Client: A tryptophan sits on one of the helices of this site. What is the target, and what faces that ring?

The target sequence: MKGRALATLLMGSWALTGSPAIADTTAEKAIRDALTRWTADFNARDASRICDLFAPDLRYDFRGQPERDFNAMCSGLKQALADRSKTLSYAFDIKEIIVSGDMAIVRLVWTSKLSRSDSGQVIETKEPGLDVFRRQPDGMWRISRYMAYEAP

The starting nanobody: DVQLVESGGGLVQPGGSLRLSCAASGRPLSYFINGWFRQAPGKEREFVVAIFKNGDAYDAVSLEGRFTISRDNAKNTVYLQINSLRPEDTAVYYCASRYGAKFFLSFGANNFAYWGQGTLVTVSS

The two are predicted to dock like this:
Amino acid sequence: MKGRALATLLMGSWALTGSPAIADTTAEKAIRDALTRWTADFNARDASRICDLFAPDLRYDFRGQPERDFNAMCSGLKQALADRSKTLSYAFDIKEIIVSGDMAIVRLVWTSKLSRSDSGQVIETKEPGLDVFRRQPDGMWRISRYMAYEAP
Amino acid sequence: DVQLVESGGGLVQPGGSLRLSCAASGRPLSYFINGWFRQAPGKEREFVVAIFKNGDAYDAVSLEGRFTISRDNAKNTVYLQINSLRPEDTAVYYCASRYGAKFFLSFGANNFAYWGQGTLVTVSS
Repeated sequence: MKGRALATLLMGSWALTGSPAIADTTAEKAIRDALTRWTADFNARDASRICDLFAPDLRYDFRGQPERDFNAMCSGLKQALADRSKTLSYAFDIKEIIVSGDMAIVRLVWTSKLSRSDSGQVIETKEPGLDVFRRQPDGMWRISRYMAYEAP
Repeated sequence: DVQLVESGGGLVQPGGSLRLSCAASGRPLSYFINGWFRQAPGKEREFVVAIFKNGDAYDAVSLEGRFTISRDNAKNTVYLQINSLRPEDTAVYYCASRYGAKFFLSFGANNFAYWGQGTLVTVSS
């Protein structure tokens, strides 16, 4: 019976501390700020902090590609910013943020714009997706899991 | 789960033109970003041109607009029109397909999931 009482108290403590609007608002703001800062940095072609949105334990999946990790993401982003033959820019539209303790789920749509350096042509794509954020030991929220697809 | 087969390669004269075909089976090409790559002897595979799901095309700036991609959805086929051919265009040409992804809008070969076996284009010197 002692183990049941301890488990009940622990579950009760989590229920008592769960989801006050103020705590969820603080985490939601931090996540929105992280996405906004990353997007501004990318669109300004500032590579100095471009990998900081992602956790060191990042794993992500995309249809038709093998599972990839932090190193693949960071390397790919730096390559994209170094390519002077084209300009990529991003915007996002958050559909919802669901916060549970040190984890949050973000459902969003990313819009990318690709333009050629020698023309005014712009190619726009939309990518609905889902990001799992985790609060890190330094207090920052970073993406630890990610899945997305290109809208029709 | 899409199979790609290139055809139309061969020997051509400088200044000539050539049309390559990439026939697909298994899935409609309209589900993909479709592209052409090439690999010259002793060089790395390089991006040539891609066509997006909506029909918009994007080509490598270094190719000076000589390479045009098109897609025929009814035939499930992608084409590469090569104009004003030069000896440096000699390469094996590959058709490739990928799904779209936000963080992989670069046209590196490692971002393409499906590949044909290639067709050789030789431009006489």

Consultant: The target is a DUF4440 domain-containing protein from Hyphomicrobiales, and its Trp38 meets Phe103 in the binder's CDR3 loop. Numbering is sequential along each chain, with no antibody scheme. Every structure and outcome here is computed, and none is measured.

Client: What happens with Tyr99Thr and Ser106Thr, both in CDR3?

Consultant: The candidate is predicted to bind worse than the start. Binder Tyr99 originally lies against target Phe62, Arg63 and Gly64 and hydrogen-bonds to that arginine, while binder Ser106 only grazes target Lys86. The mutant cannot be placed reliably; the missing ring is a plausible cause, though not isolated.

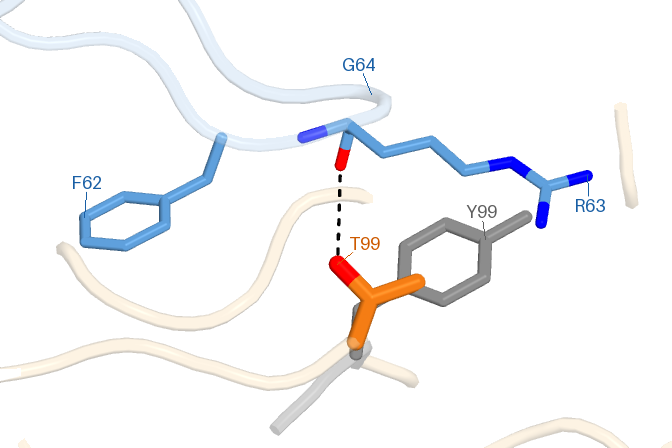
Tyr99Thr near target Phe62, Arg63 and Gly64, with the old side chain gray, the new one orange and target residues blue. Only one of the repeated predictions is pictured each time, with dashes for its possible hydrogen bonds; some don't hold up in repeat predictions, and the text doesn't count them.

Client: And Gly100Met, next along the loop?

Consultant: It performs about the same in silico, so the start stays. Glycine's backbone hydrogen bond to target Glu150 gives way to methionine packing against target Thr125, Glu127 and Glu150. Contacts elsewhere come and go. There seems to be room for a side chain here.

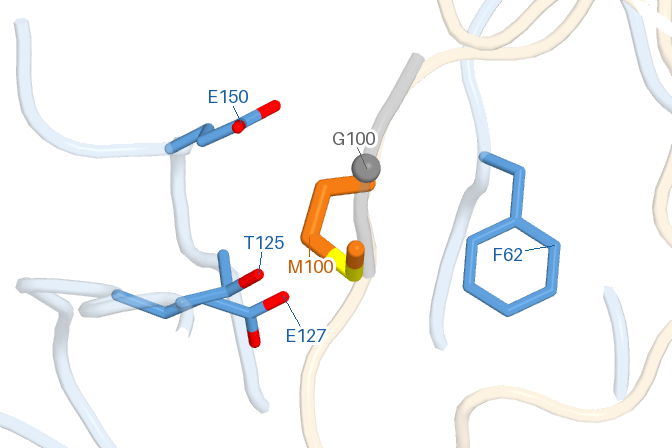
Gly100Met beside target Thr125, Glu127 and Glu150.

Client: What about Ala57Gly with Tyr58Glu, in CDR2?

Consultant: The modelled interface deteriorates. In the start, the alanine's backbone bonds to target Gln121, and the tyrosine rests on target Lys86, Leu114, Arg116 and Ile123. No dependable arrangement emerges afterward. Glutamate may suit that partly hydrophobic patch poorly, or glycine may loosen the loop.

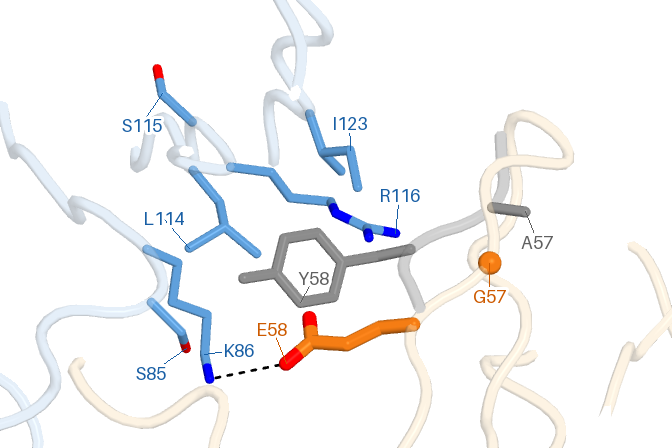
Ala57Gly and Tyr58Glu near target Lys86, Leu114, Arg116 and Ile123.

Client: Back in CDR3, Phe103Val with Asn111Gly?

Consultant: This pair underperforms the start in silico. Phenylalanine reaches target Trp38, Phe54, Met73 and Tyr146, whereas valine engages only target Tyr90. Glycine keeps asparagine's backbone bond to target Gln65 but loses the bond to Arg68. Either loss could matter.

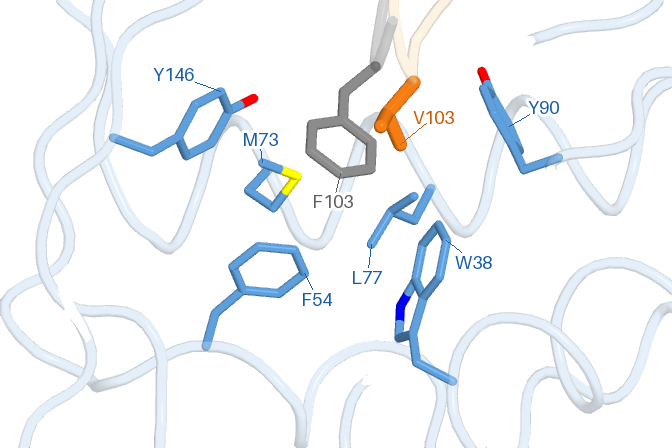
Phe103Val among target Trp38, Phe54, Met73, Tyr90 and Tyr146.

Client: How do Gly100Asn and Ala113Phe fare in that loop?

Consultant: Predicted binding is essentially unchanged, and neither is kept. Asparagine leans on target Glu150, and phenylalanine extends alanine's contact with target Gly64 to Gln65 and Pro66. Binder Asn111 loses its backbone bond to target Gln65, perhaps offsetting the added packing.

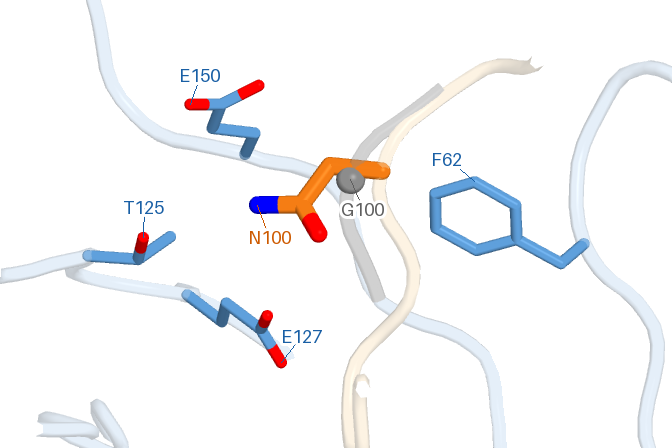
Gly100Asn with target Thr125, Glu127 and Glu150.

Client: Lys53Arg in CDR2, together with Lys102Ala in CDR3?

Consultant: The modelled interface improves, making this the best design so far. Arginine preserves the salt bridge to target Glu150. Alanine keeps the backbone bond to target Glu127 and touches Phe62 instead of Trp110 on the target. Removing a charge from aromatic surroundings may help, but the two mutations cannot be separated.

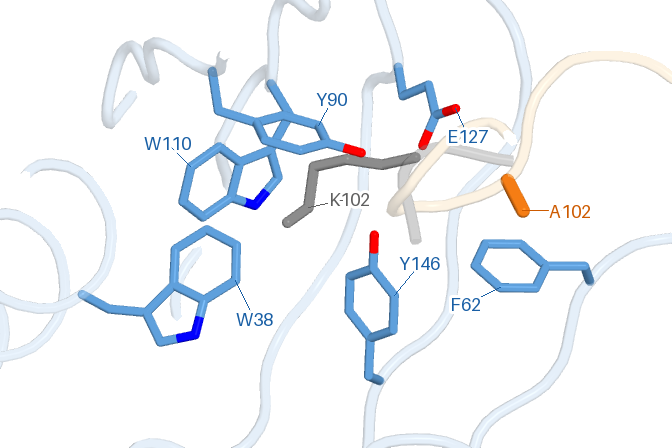
Lys102Ala amid target Phe62, Trp110 and Glu127.

Client: On that background, what do Phe104Asp and Asn111Phe do in CDR3?

Consultant: The candidate is predicted to bind worse. Binder position 104 trades target Met73 and a backbone bond to Tyr90 for target Phe62 and a salt bridge with Arg68. The new phenylalanine lies against that arginine but cannot replace asparagine's hydrogen bond to it, which may be the cost.

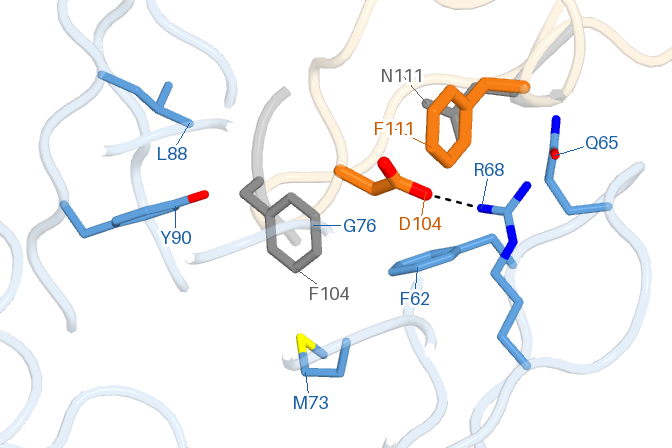
Phe104Asp and Asn111Phe near target Phe62, Arg68, Met73 and Tyr90.

Client: And Phe104Ser alone?

Consultant: It comes out level in silico and is not adopted. Serine also moves to target Phe62, and hydrogen-bonds to target Gln65 and Arg68. The ring therefore looks dispensable, suggesting that the previous setback comes from the aspartate or from Asn111Phe.

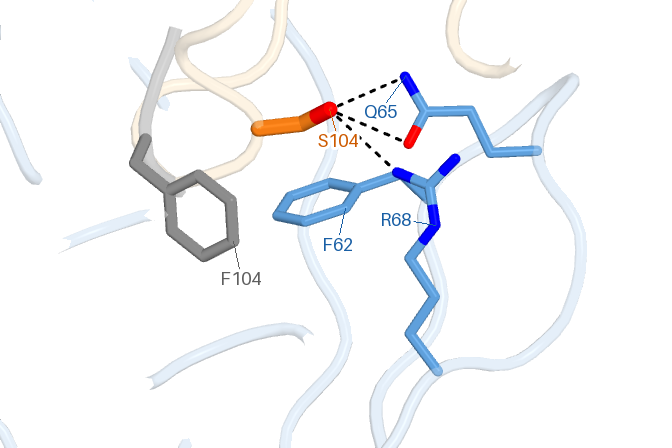
Phe104Ser by target Phe62, Gln65 and Arg68, with the old binder laid onto the new pose.

Client: What of Tyr58Leu in CDR2 with Leu105Lys in CDR3?

Consultant: The modelled interface holds steady, leaving the best design so far in place. The new leucine retains tyrosine's partners except target Ile123. Lysine, replacing a loosely engaged side chain, hydrogen-bonds to target Thr125 and forms a salt bridge with Glu127. A gain might be masking a loss.

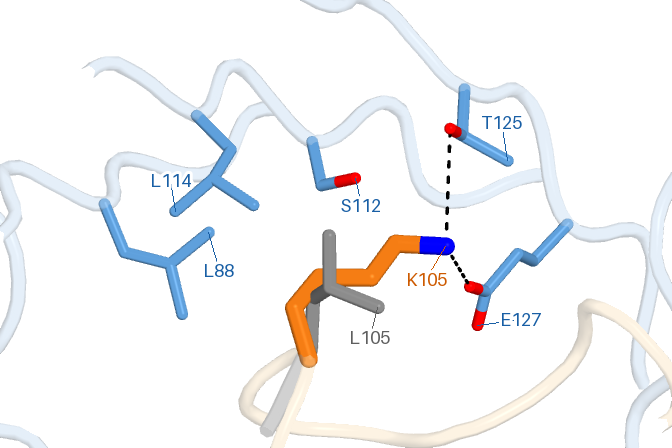
Leu105Lys with target Leu88, Leu114, Thr125 and Glu127.

Client: Tyr99Leu plus Phe107Trp, both in CDR3?

Consultant: That candidate is predicted to bind far worse. Beforehand, the tyrosine covers target Arg63 and Gly64, and the phenylalanine meets target Leu114. The mutant has no trustworthy placement, so its contacts offer no explanation, although the earlier candidate lacking binder Tyr99 shares that problem.

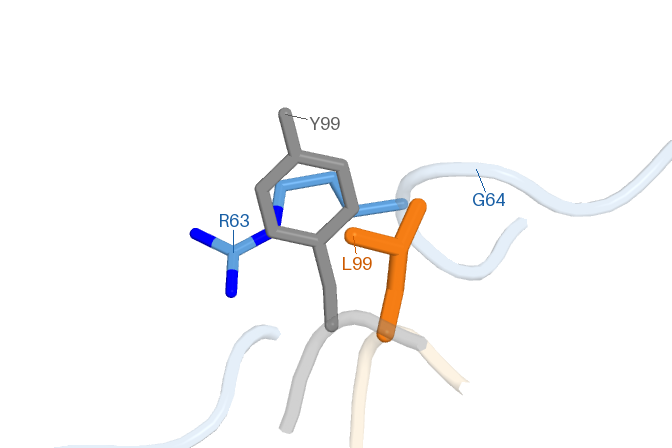
Tyr99Leu beside target Arg63 and Gly64.

Client: What does Arg53Gly do by itself in CDR2?

Consultant: It underperforms in silico. The salt bridge and packing with target Glu150 shrink to a glancing touch. Binder Ile33 picks up contact with that glutamate, but apparently cannot stand in for a long, positive side chain.

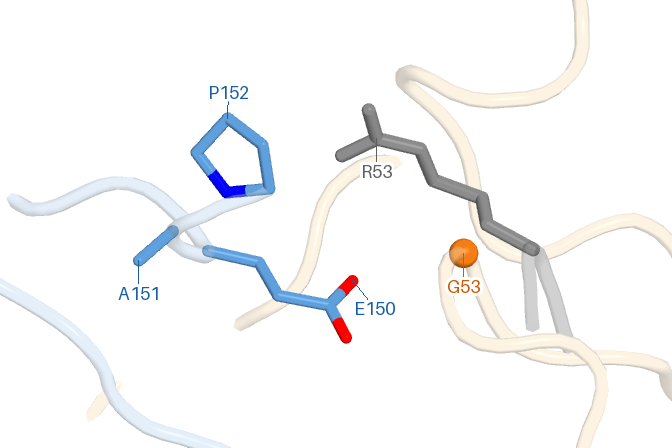
Arg53Gly near target Glu150, Ala151 and Pro152.

Client: How about Asp59Leu in CDR2 and Phe107Tyr in CDR3?

Consultant: Here the modelled interface deteriorates. Leucine keeps the backbone bond to target Arg116 but forfeits aspartate's salt bridge. Binder Glu64 takes up that pairing, while coming near the like charge of target Asp118. Tyrosine retains target Leu114 and adds Lys86, so the altered charges are a reasonable, unproven suspect.

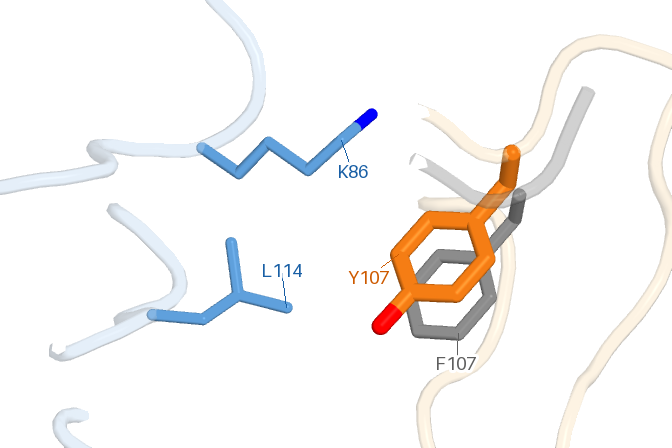
Phe107Tyr next to target Lys86 and Leu114.

Client: And Ala101Ser, in CDR3?

Consultant: It outperforms the best design so far in silico and is carried forward. Alanine hardly reaches target Glu127 and Glu150; serine hydrogen-bonds to target Glu127 and sits against Phe62. Binder Gly100 also regains its backbone bond to target Glu150, though binder Phe103 leaves target Met73 and Tyr146. A small hydroxyl probably helps anchor the loop to the carboxylate.

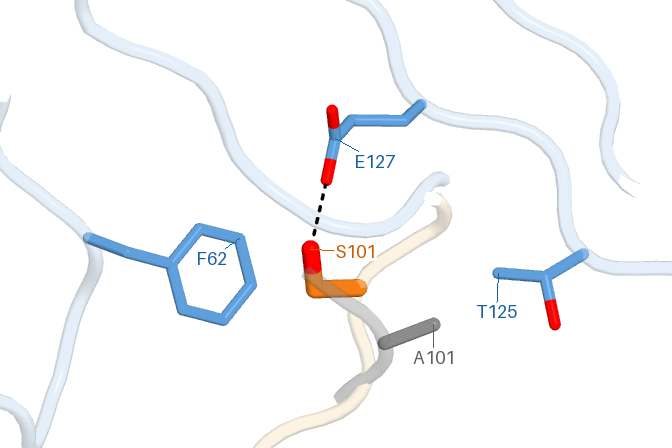
Ala101Ser with target Phe62, Thr125 and Glu127.

Client: From there, Tyr58Ser in CDR2 with Phe103Ile in CDR3?

Consultant: The modelled interface deteriorates sharply. Serine only skims the patch around target Leu114 and Ile123 that tyrosine covers. Isoleucine gives up phenylalanine's packing with target Trp38, Tyr90 and Trp110 for Met73, Tyr146 and a backbone bond to Tyr90. Losing either ring could contribute.

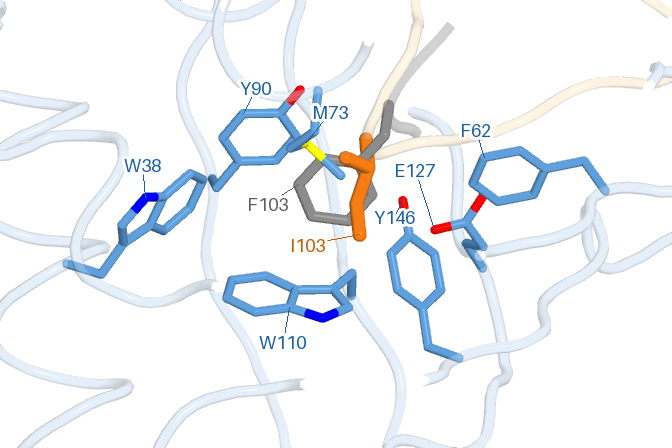
Phe103Ile among target Trp38, Met73, Tyr90, Trp110 and Tyr146.

Client: What about Tyr58Phe, paired with Phe112Ser in CDR3?

Consultant: It underperforms by a wide margin in silico. The new phenylalanine keeps all of tyrosine's partners, and serine bonds to target Gln65, so local contacts explain little. However, the binder shifts, its Arg53 losing target Ala151 and Pro152, and its Tyr99 a bond to target Arg63. Binder Phe112, scarcely touching the target, might support the loop's shape.

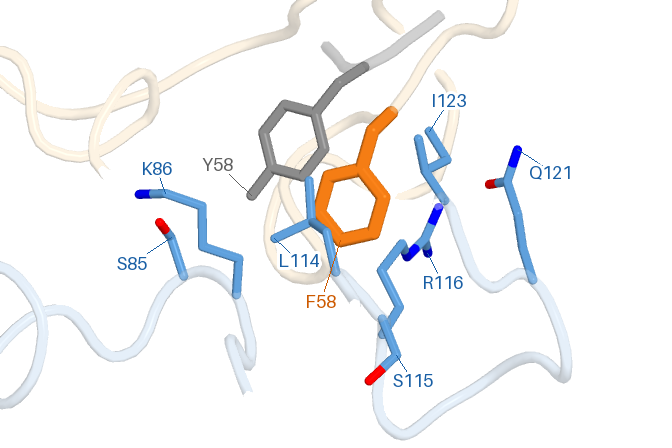
Tyr58Phe against target Lys86, Leu114, Ser115, Arg116 and Ile123.

Client: Gly100Glu and Ala113Pro, both in CDR3?

Consultant: This candidate is predicted to bind better, and both mutations stay. Glutamate exchanges glycine's backbone bond to target Glu150 for packing and a hydrogen bond with target Thr125. Proline keeps target Gly64, adds Gln65 and may stiffen the loop. Binder Arg53 loses its salt bridge, so that pairing seems not to be essential. Neither mutation can take sole credit.

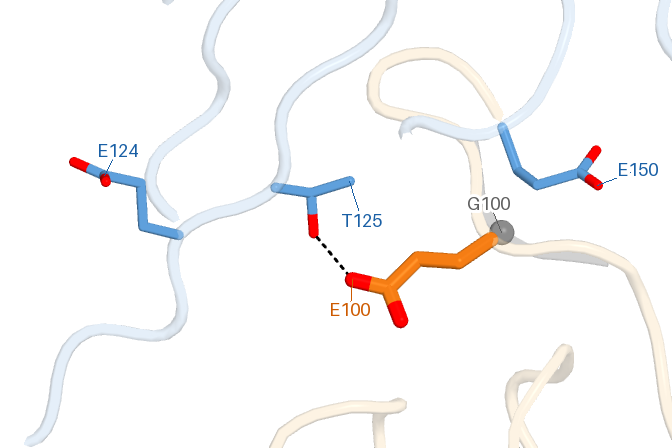
Gly100Glu beside target Glu124, Thr125 and Glu150.

Client: And Arg98Gly with Phe103Leu, in the same loop?

Consultant: The result is predicted to bind far worse. Glycine removes a positive charge near target Arg68, but leucine loses the ring's packing with target Trp38 and Tyr90, while keeping Trp110 and adding Tyr146. Binder Glu100 also loses its bond to target Thr125. Poorer aromatic packing or a floppier loop may outweigh any relief from repulsion.

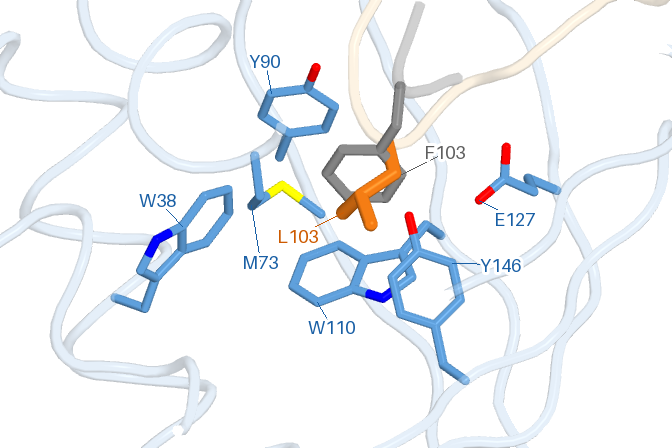
Phe103Leu amid target Trp38, Tyr90, Trp110 and Tyr146.

Client: Which design leads overall?

Consultant: The one carrying Lys53Arg, Gly100Glu, Ala101Ser, Lys102Ala and Ala113Pro. It is predicted to bind far better than the start, with a confidently modelled interface.

Its sequence: DVQLVESGGGLVQPGGSLRLSCAASGRPLSYFINGWFRQAPGKEREFVVAIFRNGDAYDAVSLEGRFTISRDNAKNTVYLQINSLRPEDTAVYYCASRYESAFFLSFGANNFPYWGQGTLVTVSS

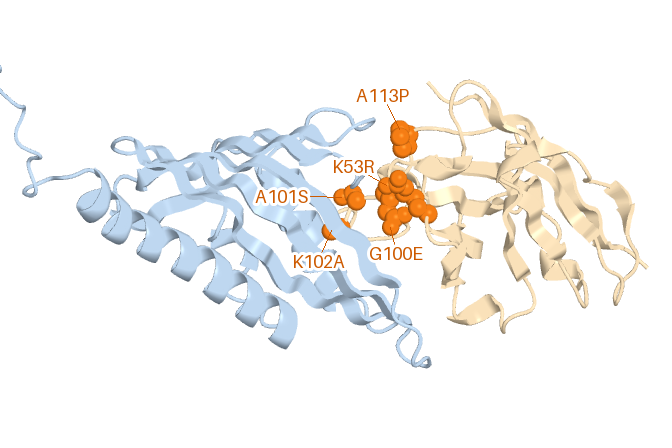
The whole final complex, with the target pale blue, the binder pale orange and side chains that differ from the start as orange spheres.

Client: So what does this target want from a binder?

Consultant: The predictions favor aromatic anchors with polar contacts around them. Binder Phe103 meets target Trp38, Tyr90 and Trp110; binder Tyr99 meets target Arg63 and Glu150; and binder Tyr58 covers the patch around target Leu114, where leucine is tolerated in one pairing. All that evidence comes from double mutations.

Single mutations support a small hydrogen-bond donor at binder position 101, facing target Glu127, and a long, basic side chain at 53, near the target's C-terminus. The models also favor alanine at binder position 102 alongside that arginine, and glutamate at 100 with proline at 113, while 104 tolerates serine. They argue against glycine at 53 and, less directly, against aliphatic replacements at 103, removing the rings at 99 or 112, or giving up the polar side chains of binder Asp59 and Asn111.